# A minibinder against a YdhG-like domain

A loop tyrosine stood out at the binding site of this YdhG-like domain-containing protein from the Terrabacteria group. Beside it lay a methionine and several phenylalanines, bordered by arginines and lysines. All structures were computed, and every effect on binding was inferred from those models rather than measured.

Target sequence: MMAAPASVEEYLVALPERQRVALGMLRKTIKAAAPGVTEAISYGMPAFKLNGRFLVSYAAFRNHCSLFPASEAVREALGEELKPYFTGKGTIRFSADEPLPGALVKRIVQVRIEEIAARSRR

Starting binder sequence: DYDEFKFWKDIAKRIAKDNPKHRKELISLLRKLDRLFKSGGDRKKIEKVFNKLMKVVLYILYEQ

A model of the two together, with the target as the first chain:
């Protein structure tokens, strides 16, 4: 019975090389776009939190990688740019061999930061 | 985190609409979560049911 990884590093080290490299790059891009984030394992997957709030999460699966969430705000802000990766279920899917463009990841993170800030004002 | 919890519940609902094979199981777990919330159910019971839901959701995502 496999235990959930204790850290993001432990999660990434266990992945096949192509996925490890792709998610490592994704991780770096998110960190750069969101100063002050913390990292944790949530439900067996790497997650970033900002001010205690869920920012984004990501995972490797059998034949793809995913970034979460594709919230309504994210979908509206990115529109056609997100469409090639959007699954229709609120997830963003990509291949380890064709990672999400860094600029797209930065925009997703920016929208999520704004979304979290808007919820805090309610 | 409630936002993360809400997100994954919504994902499970969307998967259940599109996945007849796992629909009954997903709907059963979602209904159990709703009942626990309405009854003021104990946090540990909610987490246990939610973890079961997440195992099914992640298995489906893993196979796609």
């Amino acid at each position: 019975m496999m235990a959930a990884p204790a850290s993001v590093e432990e999660y990434l080290v266990a992945l096949p090389e192509r996925q490890r490299v792709a998610l490592g790059m994704l991780r770096k891009t998110i960190k750069a776009a969101a100063p002050g984030v913390t990292e944790a394992i949530s439900y067996g997957m790497p997650a970033f939190k900002l001010n205690g709030r869920f920012l984004v999460s990501y995972a490797a699966f059998r034949n793809h990688c995913s970034l979460f969430p594709a919230s309504e705000a994210v979908r509206e802000a990115l529109g056609e740019e997100l469409k090639p990766y959007f699954t229709g279920k609120g997830t963003i899917r990509f291949s380890a061999d064709e990672p999400l463009p860094g600029a797209l990841v930065k925009r997703i993170v920016q929208v999520r930061i704004e979304e979290i800030a808007a919820r805090s004002r309610r | 985190d409630y936002d993360e919890f809400k997100f994954w519940k919504d994902i499970a609902k969307r998967i259940a609409k599109d996945n007849p094979k796992h629909r009954k199981e997903l709907i059963s777990l979602l209904r159990k979560l709703d009942r626990l919330f309405k009854s003021g159910g104990d946090r540990k019971k909610i987490e246990k049911v939610f973890n079961k839901l997440m195992k099914v959701v992640l298995y489906i995502l893993y196979e796609q």

The 64-residue binder met the target mainly through its first and third helices. Each mutant was built on, and compared with, the best design so far, called the parent. Replacements came in pairs, so neither member could be judged alone.

## E4F/Y62F

Binder Glu4 hydrogen-bonded to target Ser42 and touched Tyr43 and Phe54, while binder Tyr62 lay against target Phe61 and Arg62. Introducing E4F/Y62F decreased the predicted affinity. The binder docked differently, with its Phe4 near target Phe61 and His64 and its Phe62 near target Phe54 and Phe68. Losing the Ser42 bond may have helped dislodge it.

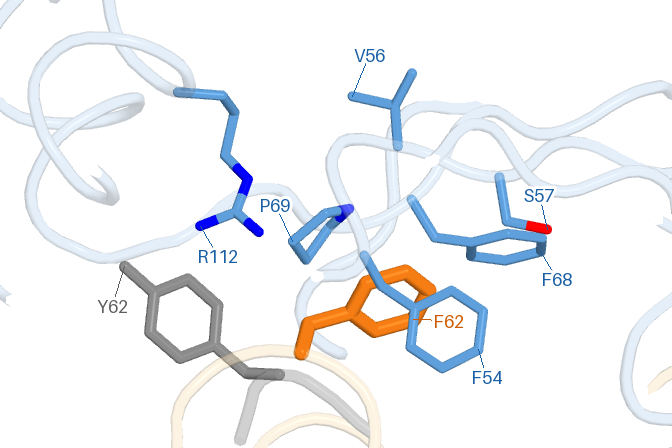
Y62F near target Phe54, Phe68 and Pro69, with the old binder overlaid on the new pose, the old side chain gray, the new one orange and target residues blue. Here and below, any dashes link polar atoms that lie close in one sampled model; the text counts only contacts that most of the models share.

## E4V/L61I

This mutant changed the binder's Glu4 again, along with Leu61, which rested against target Phe61. Predicted affinity fell sharply relative to the parent. In a different pose, binder Val4 met target Phe61 and binder Ile61 met Tyr43 and Phe54. Valine could not supply glutamate's hydrogen bond, a possible cause.

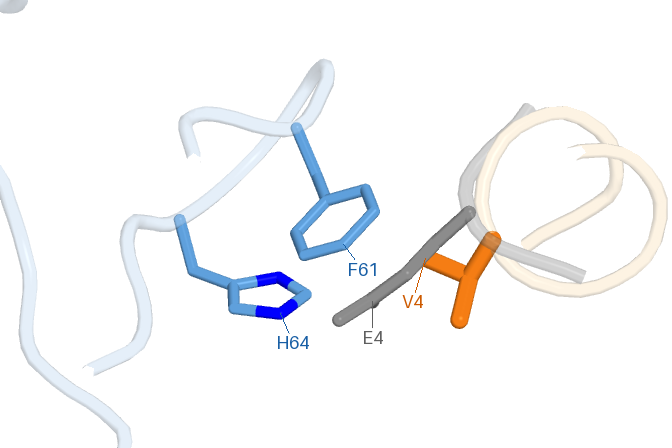
E4V near target Phe61 and His64, with the old binder overlaid on the new pose.

## W8L/Y62N

Binder Trp8 sat against target Tyr43, Met45 and Phe68, and binder Tyr62 shared a backbone hydrogen bond with target Arg62. With W8L/Y62N, the modelled complex was less stable. The pose changed: binder Leu8 found no lasting partner, and Asn62 bonded to target Arg112 and Arg119. Leucine was perhaps too small to replace the ring.

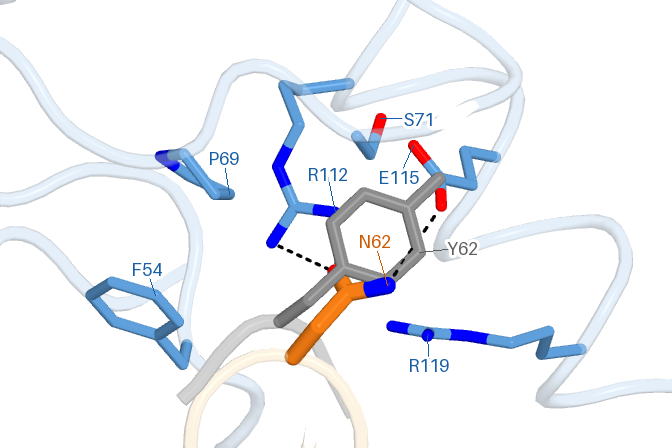
Y62N near target Arg112 and Arg119, with the old binder overlaid on the new pose.

## D1Y/F7V

Binder Asp1 hydrogen-bonded to the backbone of target Phe54, and binder Phe7 covered Phe68, Pro69 and Gly90. Neither parent nor mutant was clearly the better predicted binder. Binder Tyr1 made no steady contact, Val7 touched target Phe54 and Pro69, and Ile11 reached Thr91. Salt bridges to target Arg119 and Lys89 disappeared, so the contacts did not explain the tie.

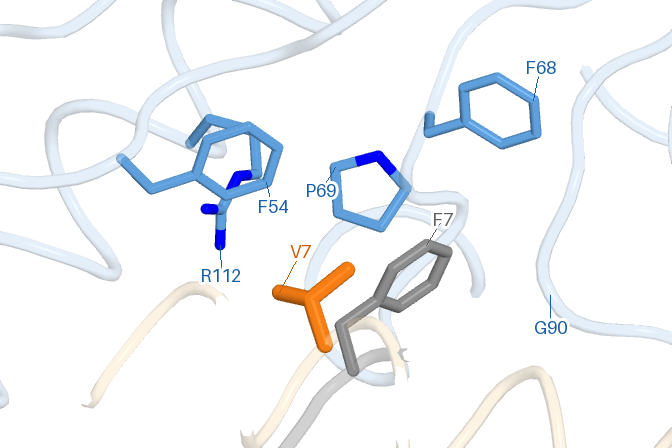
F7V near target Phe54, Phe68 and Pro69.

## E4I/M54I

The binder's Glu4 and Met54, both touching target Tyr43, became isoleucines. A large impairment of predicted binding followed. Both new side chains still reached Tyr43, but the bond to target Ser42 was gone. That loss, or the poorer fit of beta-branched residues in helices, may have been responsible.

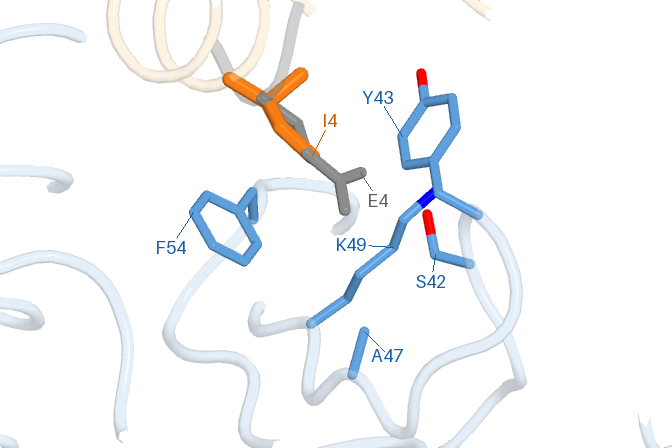
E4I near target Ser42, Tyr43 and Phe54.

## D1F/D18Y

Binder Asp1 bonded to the target's Phe54 backbone, and binder Asp18 formed a salt bridge with Lys89. D1F/D18Y produced looser predicted binding than the parent. Neither ring found a steady partner, and the binder shifted, losing contact with target Gly90 and Arg93. Removing both polar anchors probably loosened the first helix.

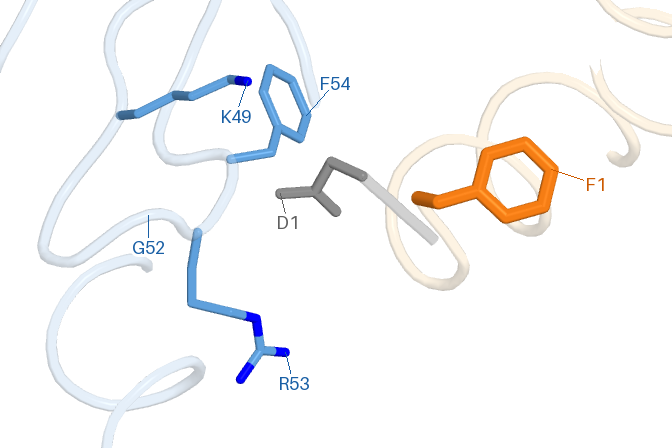
D1F near target Arg53 and Phe54.

## F7Q/L61Y

Binder Phe7 lay over target Phe68, Pro69 and Gly90, and binder Leu61 touched Phe61. Introducing F7Q/L61Y lowered the computed affinity. The binder settled into another pose, with its Gln7 bonded to the target's Ala60 backbone and its Tyr61 among Tyr43, Met45, Phe54 and Phe68. Polar glutamine may have suited the original nonpolar patch poorly.

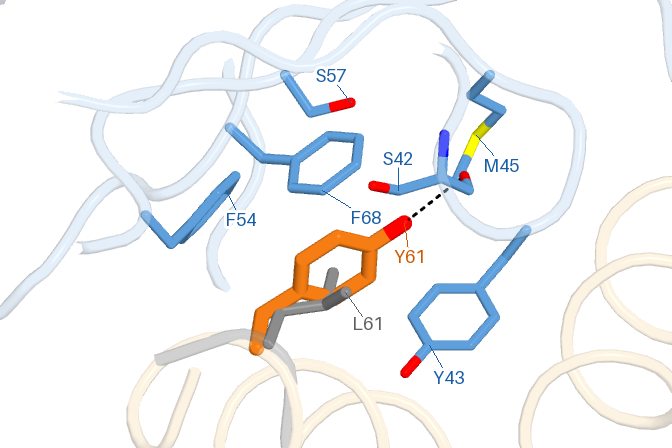
L61Y near target Tyr43, Met45 and Phe68, with the old binder overlaid on the new pose.

## D1M/Y62Q

The binder's Asp1 touched target Phe54, and its Tyr62 touched Phe61 and Arg62. After D1M/Y62Q, predicted affinity was roughly maintained. The pose nevertheless changed, taking binder Met1 to target Pro16, Phe61 and Arg62, and binder Gln62 to Phe54, Pro69 and Arg119. The tie therefore said little about the original contacts, and the parent was kept.

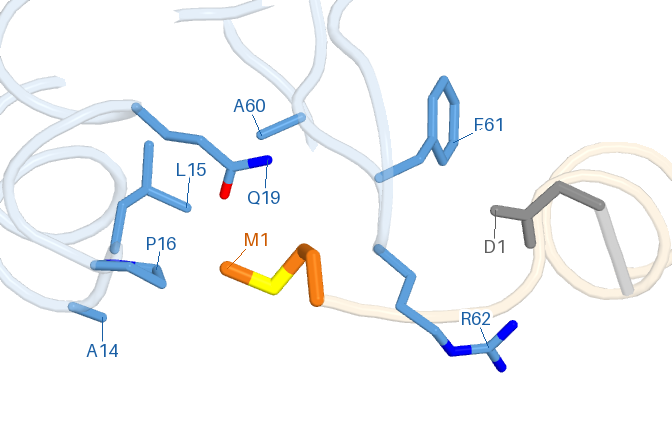
D1M near target Pro16, Phe61 and Arg62, with the old binder overlaid on the new pose.

## D3E/L61Y

Binder Asp3 formed salt bridges with target Arg53 and Arg119, while binder Leu61 touched only Phe61. With D3E/L61Y, the complex was predicted to be more stable, and this mutant became the parent.

Binder Glu3 paired with target Arg112 and Arg119, and Glu4 gained a salt bridge to Lys49. Binder Tyr61 lay against target Phe61 and Phe68 and hydrogen-bonded to Thr91. Glutamate's longer reach and tyrosine's polar-tipped ring plausibly both helped, although L61Y had brought no gain alongside F7Q.

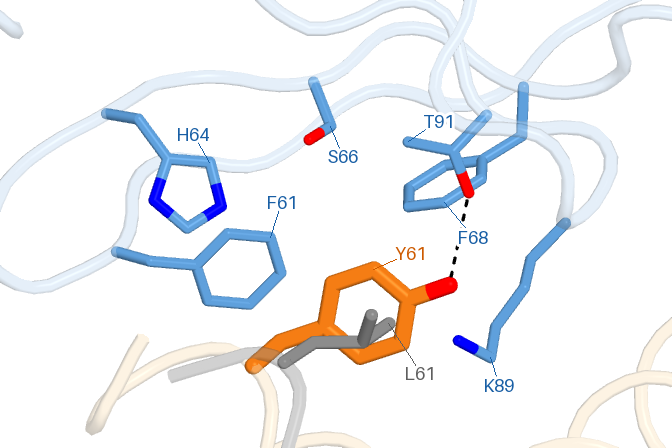
L61Y near target Phe61, Phe68 and Thr91.

## F50V/Y62D

Binder Phe50 leaned on target Tyr43, and binder Tyr62 on Phe61 and Arg62. Of parent and mutant, the parent was by far the better predicted binder. Binder Val50 had no steady contact, and in a shifted pose Asp62 paired with target Arg112 and Arg119, while Glu3 lost Arg112. The added acid may have drawn the binder out of place.

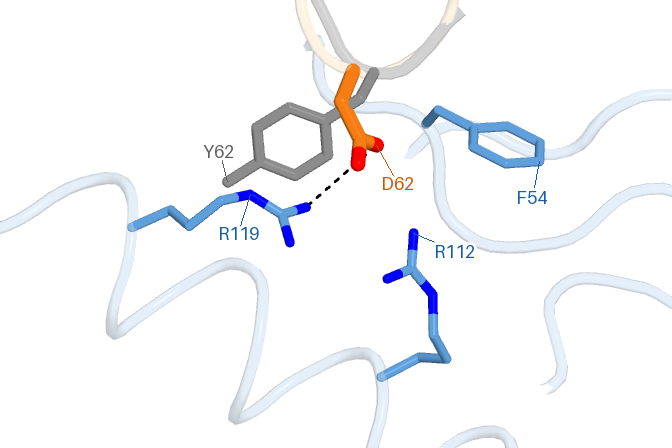
Y62D near target Arg112 and Arg119, with the old binder overlaid on the new pose.

## W8M/E63Q

In the parent, binder Trp8 contacted target Met45 and Phe68, and binder Glu63 formed a salt bridge with Arg62. The two replacements severely impaired predicted binding. The model could not place the binder reliably, so no new contacts could be read. Loss of the ring, the charge or both might have been the cause.

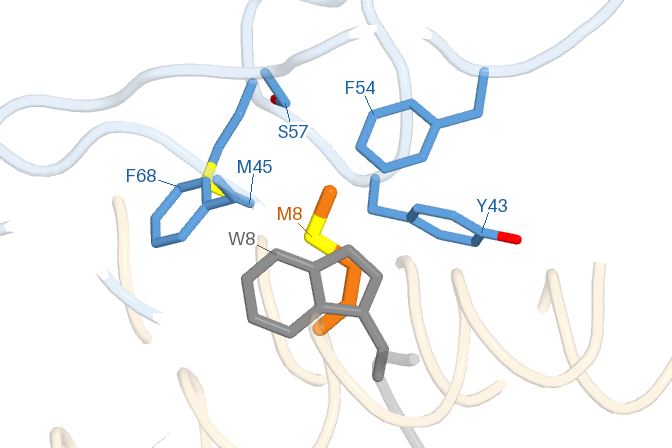
W8M near target Met45 and Phe68.

## W8Y/L58I

Binder Trp8 and Leu58 flanked target Met45, also touching Phe68 and Phe61 respectively. W8Y/L58I gave much looser predicted binding. Binder Tyr8 met target Tyr43 and Met45 but not Phe68, Ile58 only grazed the surface, and Tyr61 lost its bond to target Thr91. An added hydroxyl or altered branching may have disturbed this nonpolar cluster.

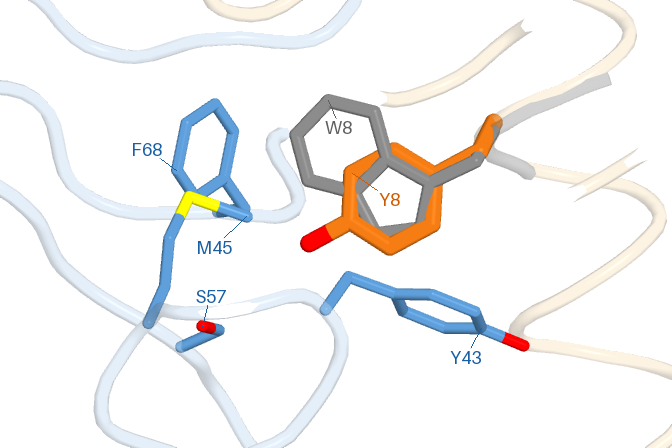
W8Y near target Tyr43, Met45 and Phe68.

## F7I/F50L

Binder Phe7 covered target Phe68, Pro69 and Gly90, and binder Phe50 touched Tyr43. Introducing F7I/F50L reduced the predicted affinity. Binder Leu50 kept its partner, but Ile7 moved toward target Phe54, Glu3 lost Arg112, and Arg14 approached the like-charged target Arg75. Because F7V had been tolerated in an earlier pair, losing that ring seemed an incomplete explanation.

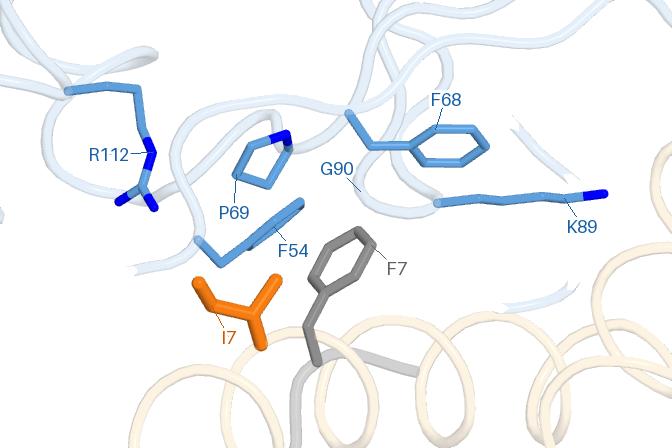
F7I near target Phe54, Phe68 and Pro69.

## F7Y/D18E

These replacements enlarged binder Phe7, beside target Gly90, and binder Asp18, the partner of Lys89. Computed affinity dropped steeply against the parent. Binder Tyr7 kept the old contacts and added a bond to the target's Gly90 backbone, and Glu18 kept the salt bridge. However, the pose shifted, and links to target Lys49 and Gly88 vanished. The extra length may have displaced the helix.

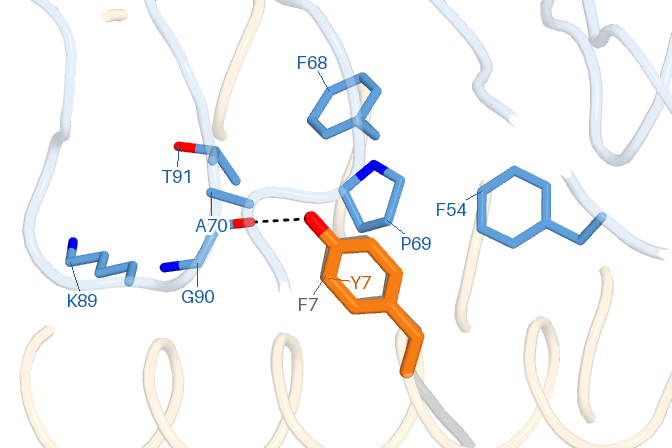
F7Y near target Phe68, Pro69 and Gly90.

## W8F/Y62N

Binder Trp8 lay against target Met45 and Phe68, and binder Tyr62 against Phe61 and Arg62. With W8F/Y62N, the modelled complex was more stable, and the mutant became the parent.

Binder Phe8 kept both contacts, and Asn62 touched target Phe61 and hydrogen-bonded with Arg62. Binder Ile11 now reached target Phe68 and binder Tyr61 reached His64, although the Lys49 salt bridge was lost. A compact, nonpolar ring may have let the neighbours settle closer. Y62N had fared worse with W8L, but on a different parent, so the credit remained shared.

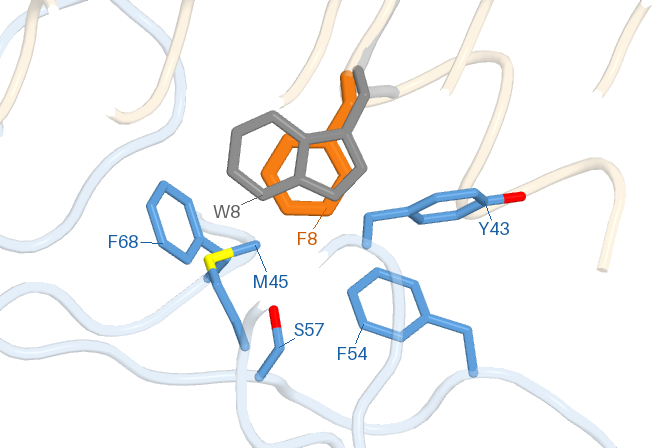
W8F near target Met45 and Phe68.

## K6M/I27D

Neither Lys6 nor Ile27 of the binder steadily contacted the target. Predicted binding was about equivalent after K6M/I27D, and the parent was kept. Both new residues also stayed clear of the interface, which probably explained the tie.

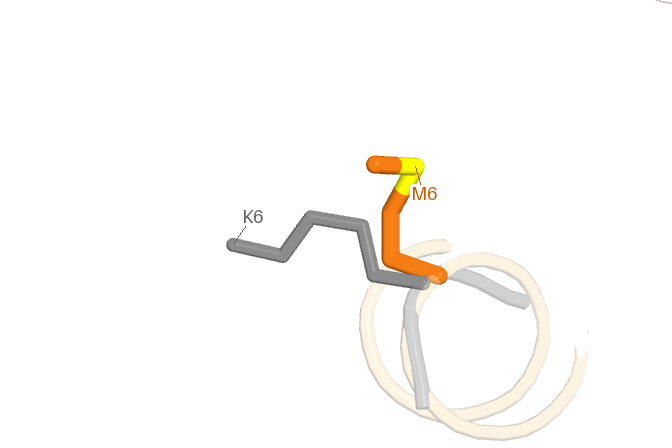
K6M, with no target residue close enough to be drawn.

## What the predictions favored

The best design carried D3E/W8F/L61Y/Y62N. It was predicted to bind better than the starting design, with a confidently modelled interface.

Final binder sequence: DYEEFKFFKDIAKRIAKDNPKHRKELISLLRKLDRLFKSGGDRKKIEKVFNKLMKVVLYIYNEQ

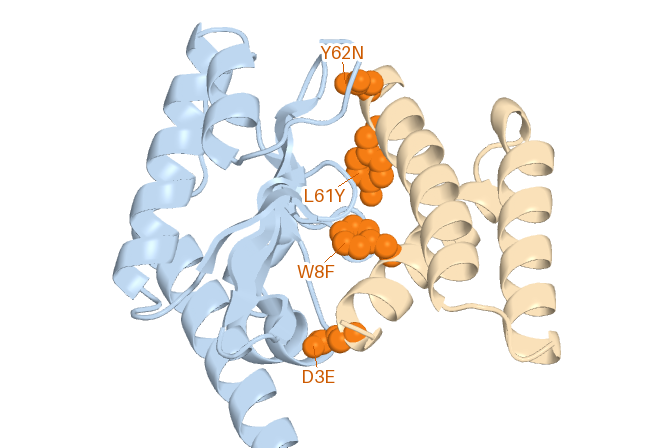
The whole final complex, with the target pale blue, the binder pale orange and side chains that differ from the start as orange spheres.

The predictions favored a nonpolar centre: binder Phe7 and Phe8 over target Phe68, Pro69 and Met45, binder Leu58 against Met45 and Phe61, and binder Phe50 and Met54 against Tyr43. At binder position 61, tyrosine offered a ring for target Phe61 and Phe68 and a hydroxyl for Thr91.

Around the rim they favored polar partners: binder Glu3 for target Arg112 and Arg119, Glu4 for Ser42, Asp18 for Lys89, and a neutral Asn62 for Arg62.

Subject to the pairing of replacements, the models argued against hydrophobic residues at binder position 4, leucine, methionine or tyrosine at 8, smaller residues at 50, isoleucine at 58 and an acid at 62. New contacts that came with a displaced pose never improved predicted binding.